# Editing a nanobody against the RNA-binding protein YhbY

A histidine on a helix, with a glutamate and a leucine right after it, marks the site this nanobody faces on YhbY, a ribosome assembly RNA-binding protein from a Coxiellaceae bacterium. Every structure and binding effect here is computed, and none is measured.

Target sequence (possibly one domain of the protein): MNKHELLELRRECHHLKPVIWLGNQGYTDAVAAEIERALDSHELIKIKVNTADKAERDSLANHLCESHHAELIQRIGQTVCIYRESGDNE

Starting nanobody: EVQLVESGGGLVQAGGSLRLSCAASGSIGDVTASRWYRQAPGKQRELVASIFSAGFAKYVDSVKGRFTISRDNAENTLYLQMNSLKPEDTAVYYCWDVAYGPDGPEYWGQGTQVTVSS

Here is the predicted structure of the unmutated complex.
């Protein structure tokens, strides 16, 4: 992804509401399935990460991106935007 | 019930232009992305172009530089400007919107025929 595309996706992120909430239950199989559906449909999603500190939020954000093969677009407070191009694009 | 309705298709000579429009019959909520797809006879439906709500657009390689996707958010209308048309662009063109949310509903149009003669 080039710098122009990244900046445009970051602009898009400011318009998004969180669609998935990582709360007291943490990162479960059900949450992972929800993230997969959201990425397949929307490609760009915002996730609320309710953790006690910034280091834990950053670690979880990296884990989400690795696990779902998504790119980290932006961190905004307790939210993170991730992007994955749809496989239907061939 | 909300439906998407395409218009602007027709018969055109190679090298010509068409502008497709897609309008919703009602409110479809917070649209995050819009797309044009096309399906030629005997082929699978393929993505042509997509646009996010703030204007970031993507295109399949075969139409880059010839087609322009755009959206008028105030009128809730999606457009596809098709220039330098080729016989290979002949297909039924469908518009598609997705509303934001965990189960974000997808809306499809019924399609409009574009025929490019050589």
């Amino acid at each position: 992804m080039n710098k122009h595309e990244l900046l445009e996706l970051r602009r898009e992120c400011h318009h998004l509401k969180p669609v998935i909430w990582l709360g007291n239950q943490g990162y479960t199989d059900a949450v992972a399935a929800e993230i997969e559906r959201a990425l397949d449909s929307h490609e760009l999603i915002k996730i609320k990460v309710n953790t006690a500190d910034k280091a834990e939020r950053d670690s979880l954000a990296n884990h989400l991106c690795e696990s779902h093969h998504a790119e980290l677009i932006q961190r905004i407070g307790q939210t993170v935007c991730i992007y994955r191009e749809s496989g239907d694009n061939e | 019930e909300v439906q998407l309705v395409e218009s602007g298709g027709g018969l055109v000579q190679a090298g010509g232009s068409l502008r497709l429009s897609c309008a919703a019959s009602g409110s479809i909520g917070d649209v995050t992305a819009s797309r044009w797809y096309r399906q030629a006879p005997g082929k699978q439906r393929e993505l042509v172009a997509s646009i996010f709500s703030a204007g970031f657009a993507k295109y399949v390689d075969s139409v880059k530089g010839r087609f322009t996707i755009s959206r008028d958010n105030a009128e809730n209308t999606l457009y596809l400007q098709m220039n330098s048309l080729k016989p290979e662009d002949t297909a039924v063109y469908y518009c598609w919107d997705v509303a934001y949310g965990p189960d974000g509903p997808e809306y499809w149009g019924q399609g409009t025929q574009v025929t490019v003669s050589s």

Numbering is sequential along each chain. All edits are to the binder, and each trial is built on and compared with the best design so far.

## Trial 1

Does F56->I in CDR2 strengthen binding to the target?

Prediction: No, binding gets weaker, so the edit is dropped. F56 lies against the target's helical E5, E8 and L9, with a backbone hydrogen bond to E12. Isoleucine yields no reliable pose, suggesting that this surface suits a broad, flat ring.

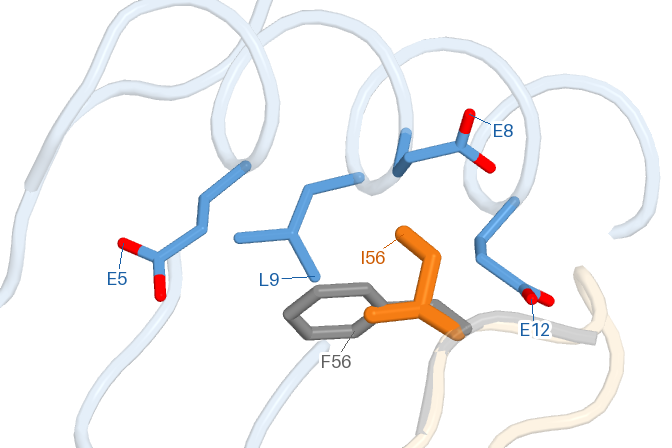
F56->I overlaid on the earlier pose, with the old side chain gray, the new one orange and target E5, E8, L9 and E12 blue. These views use one predicted model apiece and draw its polar contacts as dashes; the discussion ignores those that don't recur across predictions.

## Trial 2

How would binding shift with R35->L in CDR1?

Prediction: It would likely weaken, so R35 stays. Arginine forms a salt bridge with target E43, which leucine cannot make, and the variant has no dependable placement.

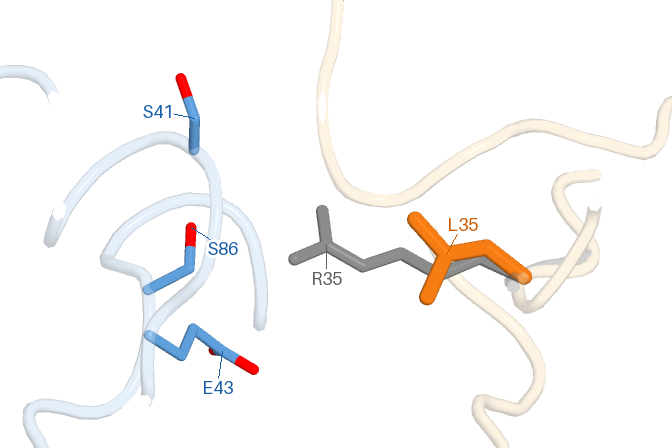
R35->L overlaid on the earlier pose, near target S41, E43 and S86.

## Trial 3

Does T32->N in CDR1 improve or worsen binding?

Prediction: It improves it greatly and is carried forward. Threonine hydrogen-bonds to target H42, whereas asparagine bonds to the backbone of target L44, perhaps because its amide reaches farther. Binder K58 also gains a salt bridge with target E85.

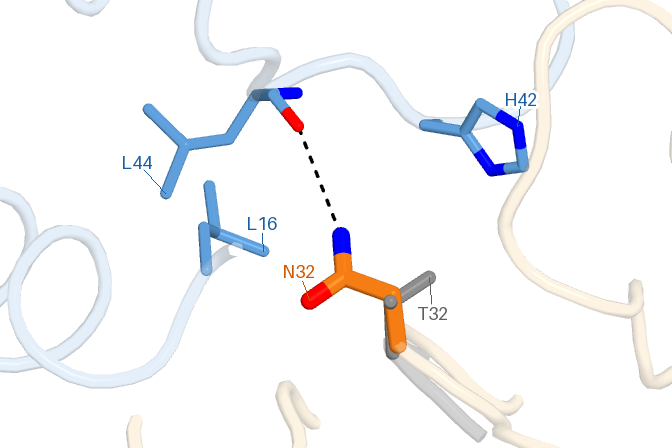
T32->N beside target L16, H42 and L44.

## Trial 4

True or false: S53->Y in CDR2 with P105->V in CDR3 would outperform the best design so far.

Prediction: True, and both edits are kept. Tyrosine preserves serine's backbone hydrogen bond to target E12 and adds packing against H15. Position 105 has no lasting target contact before or after, and binder D103 loses a salt bridge with target R37. The new packing may help, but neither edit is tested alone.

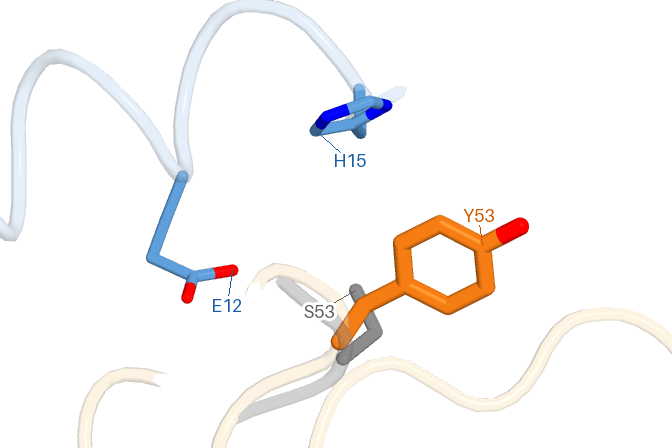
S53->Y beside target E12 and H15.

## Trial 5

Is the R35->Y variant a stronger binder or a weaker one?

Prediction: A much weaker one, and it is discarded. In the current model, this CDR1 arginine only grazes target D40, S41, E43, S86 and D88, yet tyrosine leaves no credible pose. Since leucine also loses, this acidic patch probably favors a positive charge.

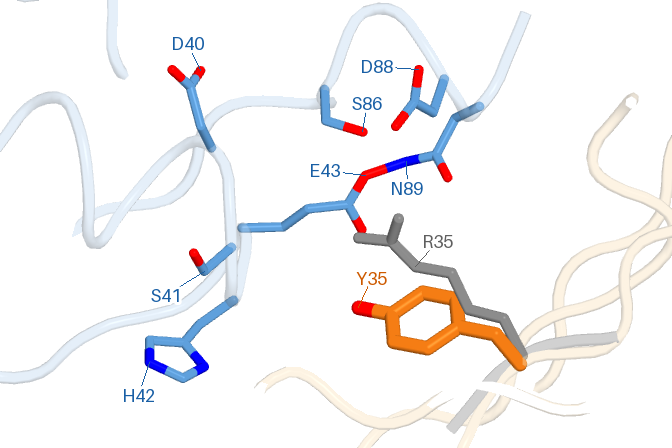
R35->Y overlaid on the earlier pose, near target D40, S41, E43, S86 and D88.

## Trial 6

With A33->L in CDR1, would the complex be more or less stable?

Prediction: More stable, so leucine is adopted. Alanine makes no persistent contact, while leucine reaches target H42 and E43. Filling that space apparently outweighs the loss of binder K58's salt bridge with target E43.

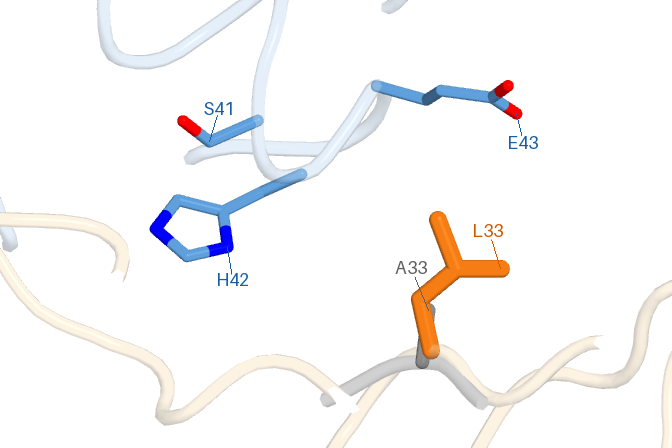
A33->L beside target S41, H42 and E43.

## Trial 7

Do V98->N and Y100->T in CDR3 strengthen binding?

Prediction: No, binding gets much weaker, and both are dropped. Y100 nestles against target L16, K17, V19 and H42 and hydrogen-bonds to the backbones of K17 and K46; threonine merely brushes V19 and H42. N98 keeps valine's contact with target H42 and adds packing and a hydrogen bond at S41's backbone. Losing the tyrosine is the likelier cause, though the edits come together.

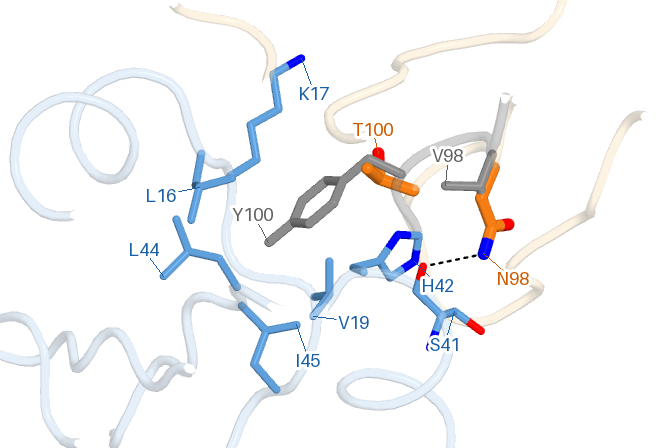
V98->N and Y100->T among target L16, K17, V19, S41 and H42.

## Trial 8

How would binding shift with N32->G in CDR1 and G104->L in CDR3?

Prediction: It would likely weaken, so neither is kept. N32, which by now hydrogen-bonds to target H15 and rests on L16, loses its steady contacts as glycine. L104 packs against target R37 and H42, where glycine only skims S41 and H42. The loss may outweigh the gain, but the two effects cannot be separated.

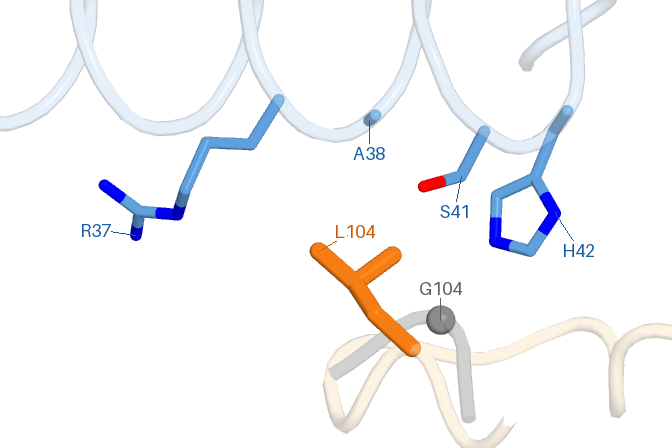
G104->L beside target R37, A38, S41 and H42.

## Trial 9

Does Y100->F in CDR3 improve or worsen binding?

Prediction: It worsens it, so tyrosine stays. Removing just the hydroxyl costs the hydrogen bonds to the target's K17 and K46 backbones, and the ring keeps only its packing on L16. The hydroxyl probably holds the ring in place.

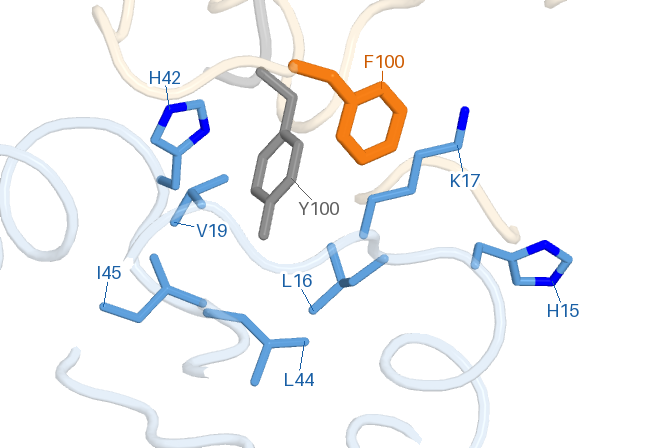
Y100->F among target L16, K17, V19 and H42.

## Trial 10

True or false: F52->D in CDR2 would outperform the best design so far.

Prediction: False, it would underperform badly and is rejected. F52 covers target E12, L44 and Y83, while aspartate gives no trustworthy pose. A short, negative side chain is plausibly a poor match for a partly oily patch bordered by glutamate.

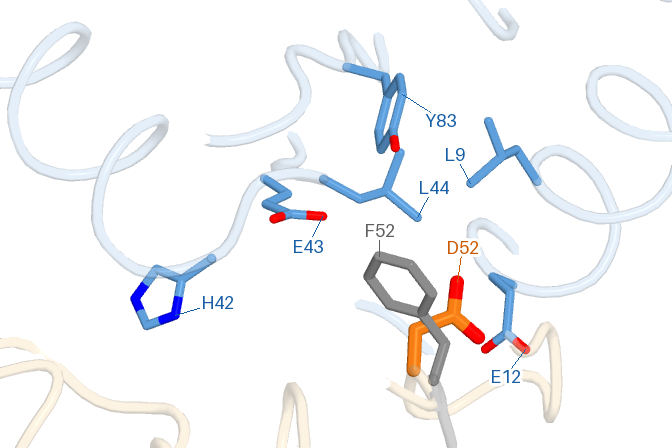
F52->D overlaid on the earlier pose, near target E12, L44 and Y83.

## Trial 11

Is the A99->M variant a stronger binder or a weaker one?

Prediction: Neither; it binds equivalently and is not adopted. Both side chains at this CDR3 position scarcely reach target H42, so the extra bulk seems to go unused. Binder K58 regains its salt bridge with target E43, without evident benefit.

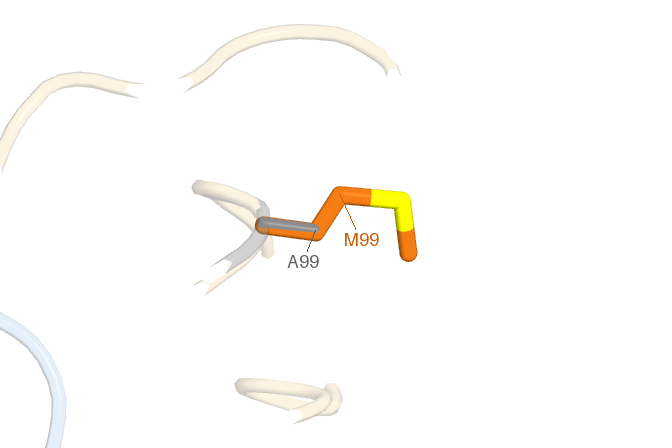
A99->M, with no target residue close enough to draw.

## Trial 12

With F52->M in CDR2, would the complex be more or less stable?

Prediction: About equally stable, so F52 remains. Methionine keeps the packing on target E12, L44 and Y83 and adds L9, while binder K58 loses its hydrogen bond to target Y83. Given the aspartate result, hydrophobic bulk appears to matter more than a ring.

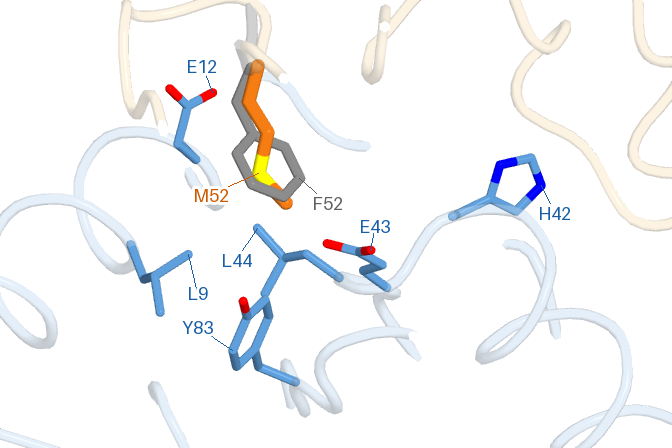
F52->M beside target L9, E12, L44 and Y83.

## Trial 13

Does Y53->I in CDR2 strengthen binding?

Prediction: No, binding stays about the same, and tyrosine is retained. Isoleucine likewise leans on target H15 and makes the backbone hydrogen bond to E12, so either bulky side chain seems adequate.

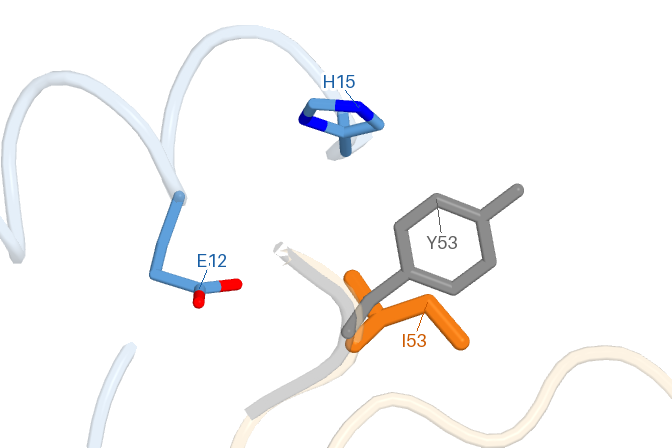
Y53->I beside target E12 and H15.

## Trial 14

How would binding shift with D30->E in CDR1?

Prediction: It would probably not shift, so D30 stays. Aspartate forms a salt bridge with target K17, whereas the longer glutamate only grazes H15 and K17. That close pairing may add little, although both residues supply a negative charge.

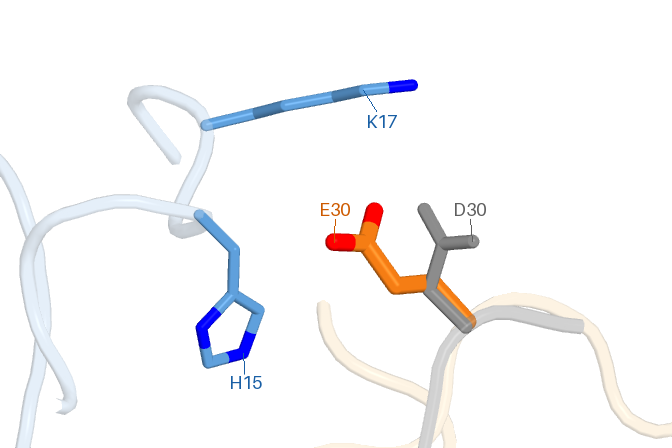
D30->E beside target H15 and K17.

## Trial 15

Does G101->S in CDR3 improve or worsen binding?

Prediction: Neither; it looks neutral and is left out. The hydrogen bond to target H42 uses the binder's backbone, and serine preserves it. New contacts from binder K58 to target E43 and binder Y100 to target I45 bring no clear gain.

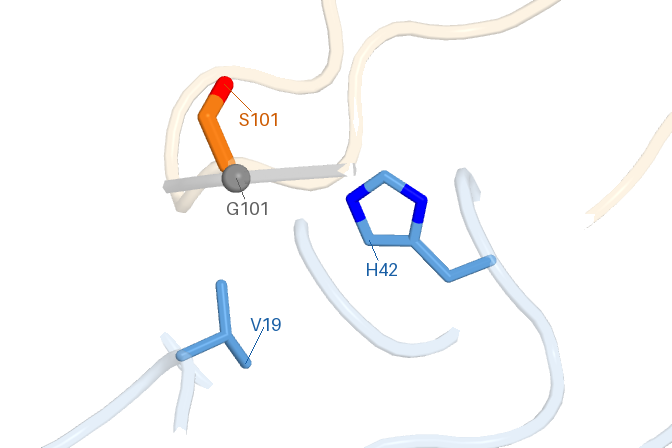
G101->S beside target V19 and H42.

## Trial 16

True or false: Y100->G in CDR3 would outperform the best design so far.

Prediction: False, it would fall far short and is discarded. Glycine retains none of tyrosine's packing or hydrogen bonds, and the binder shifts on the target. This suggests that Y100 anchors the pose.

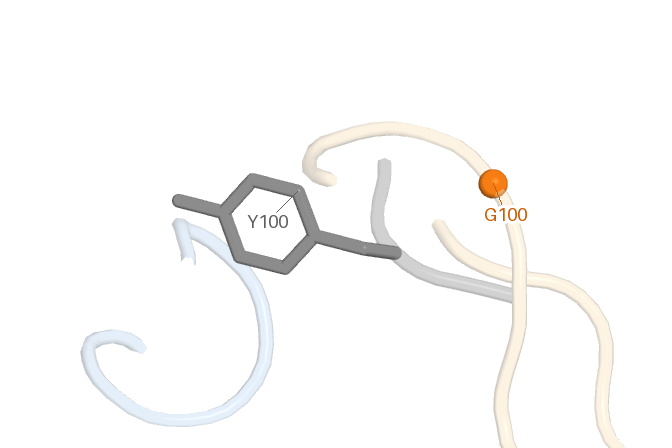
Y100->G with the old binder overlaid on the new pose and no target residue close enough to draw.

## Trial 17

Is the Y100->M variant a stronger binder or a weaker one?

Prediction: A weaker one, so Y100 stays. Methionine gives up tyrosine's CDR3 contacts and just brushes target H15. Binder D30, N32 and G101 lose contacts with target K17, L16 and H42, respectively, and gains elsewhere do not compensate. Hydrophobic bulk alone seems insufficient here.

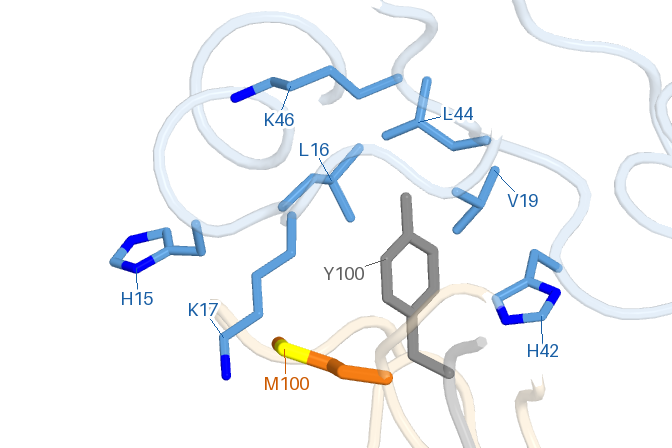
Y100->M among target H15, L16, K17, V19 and H42.

## What the target wants from a binder

The overall best design comes from trial 6 and carries T32->N, A33->L, S53->Y and P105->V. It has a confidently modelled interface and is predicted to bind far better than the start.

Final sequence: EVQLVESGGGLVQAGGSLRLSCAASGSIGDVNLSRWYRQAPGKQRELVASIFYAGFAKYVDSVKGRFTISRDNAENTLYLQMNSLKPEDTAVYYCWDVAYGPDGVEYWGQGTQVTVSS

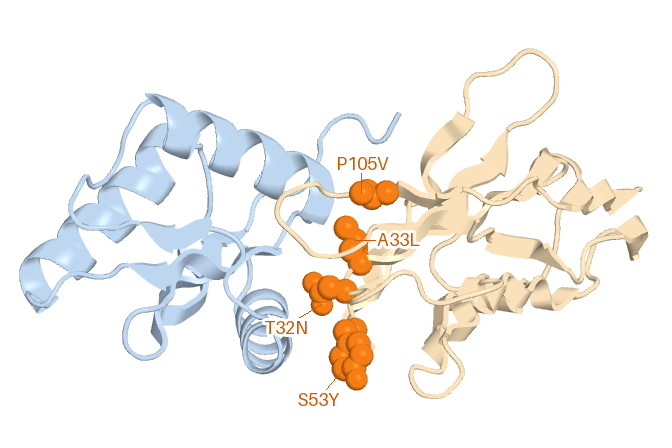
The final complex, with the target pale blue, the binder pale orange and the changed side chains as orange spheres.

In CDR3, the predictions favor tyrosine at 100, whose ring packs among target L16, K17, V19 and H42 while its hydroxyl can bond to the target's backbone. In CDR2, they favor phenylalanine at 56 against the E5–L9 stretch of target helix, a large hydrophobic residue at 52 over target L44 and Y83, and probably bulk at 53 against target H15. The backbone of binder residues 53 to 56 hydrogen-bonds to target E12.

In CDR1, they favor asparagine at 32 near target H15 and L16, leucine at 33 against target H42 and E43, and arginine at 35 facing the acidic patch around target E43. Positions 30, 99 and 101 tolerate the substitutions tried. The predictions argue against replacing Y100, putting an acid at 52, exchanging the ring at 56 for isoleucine, or removing the positive charge at 35.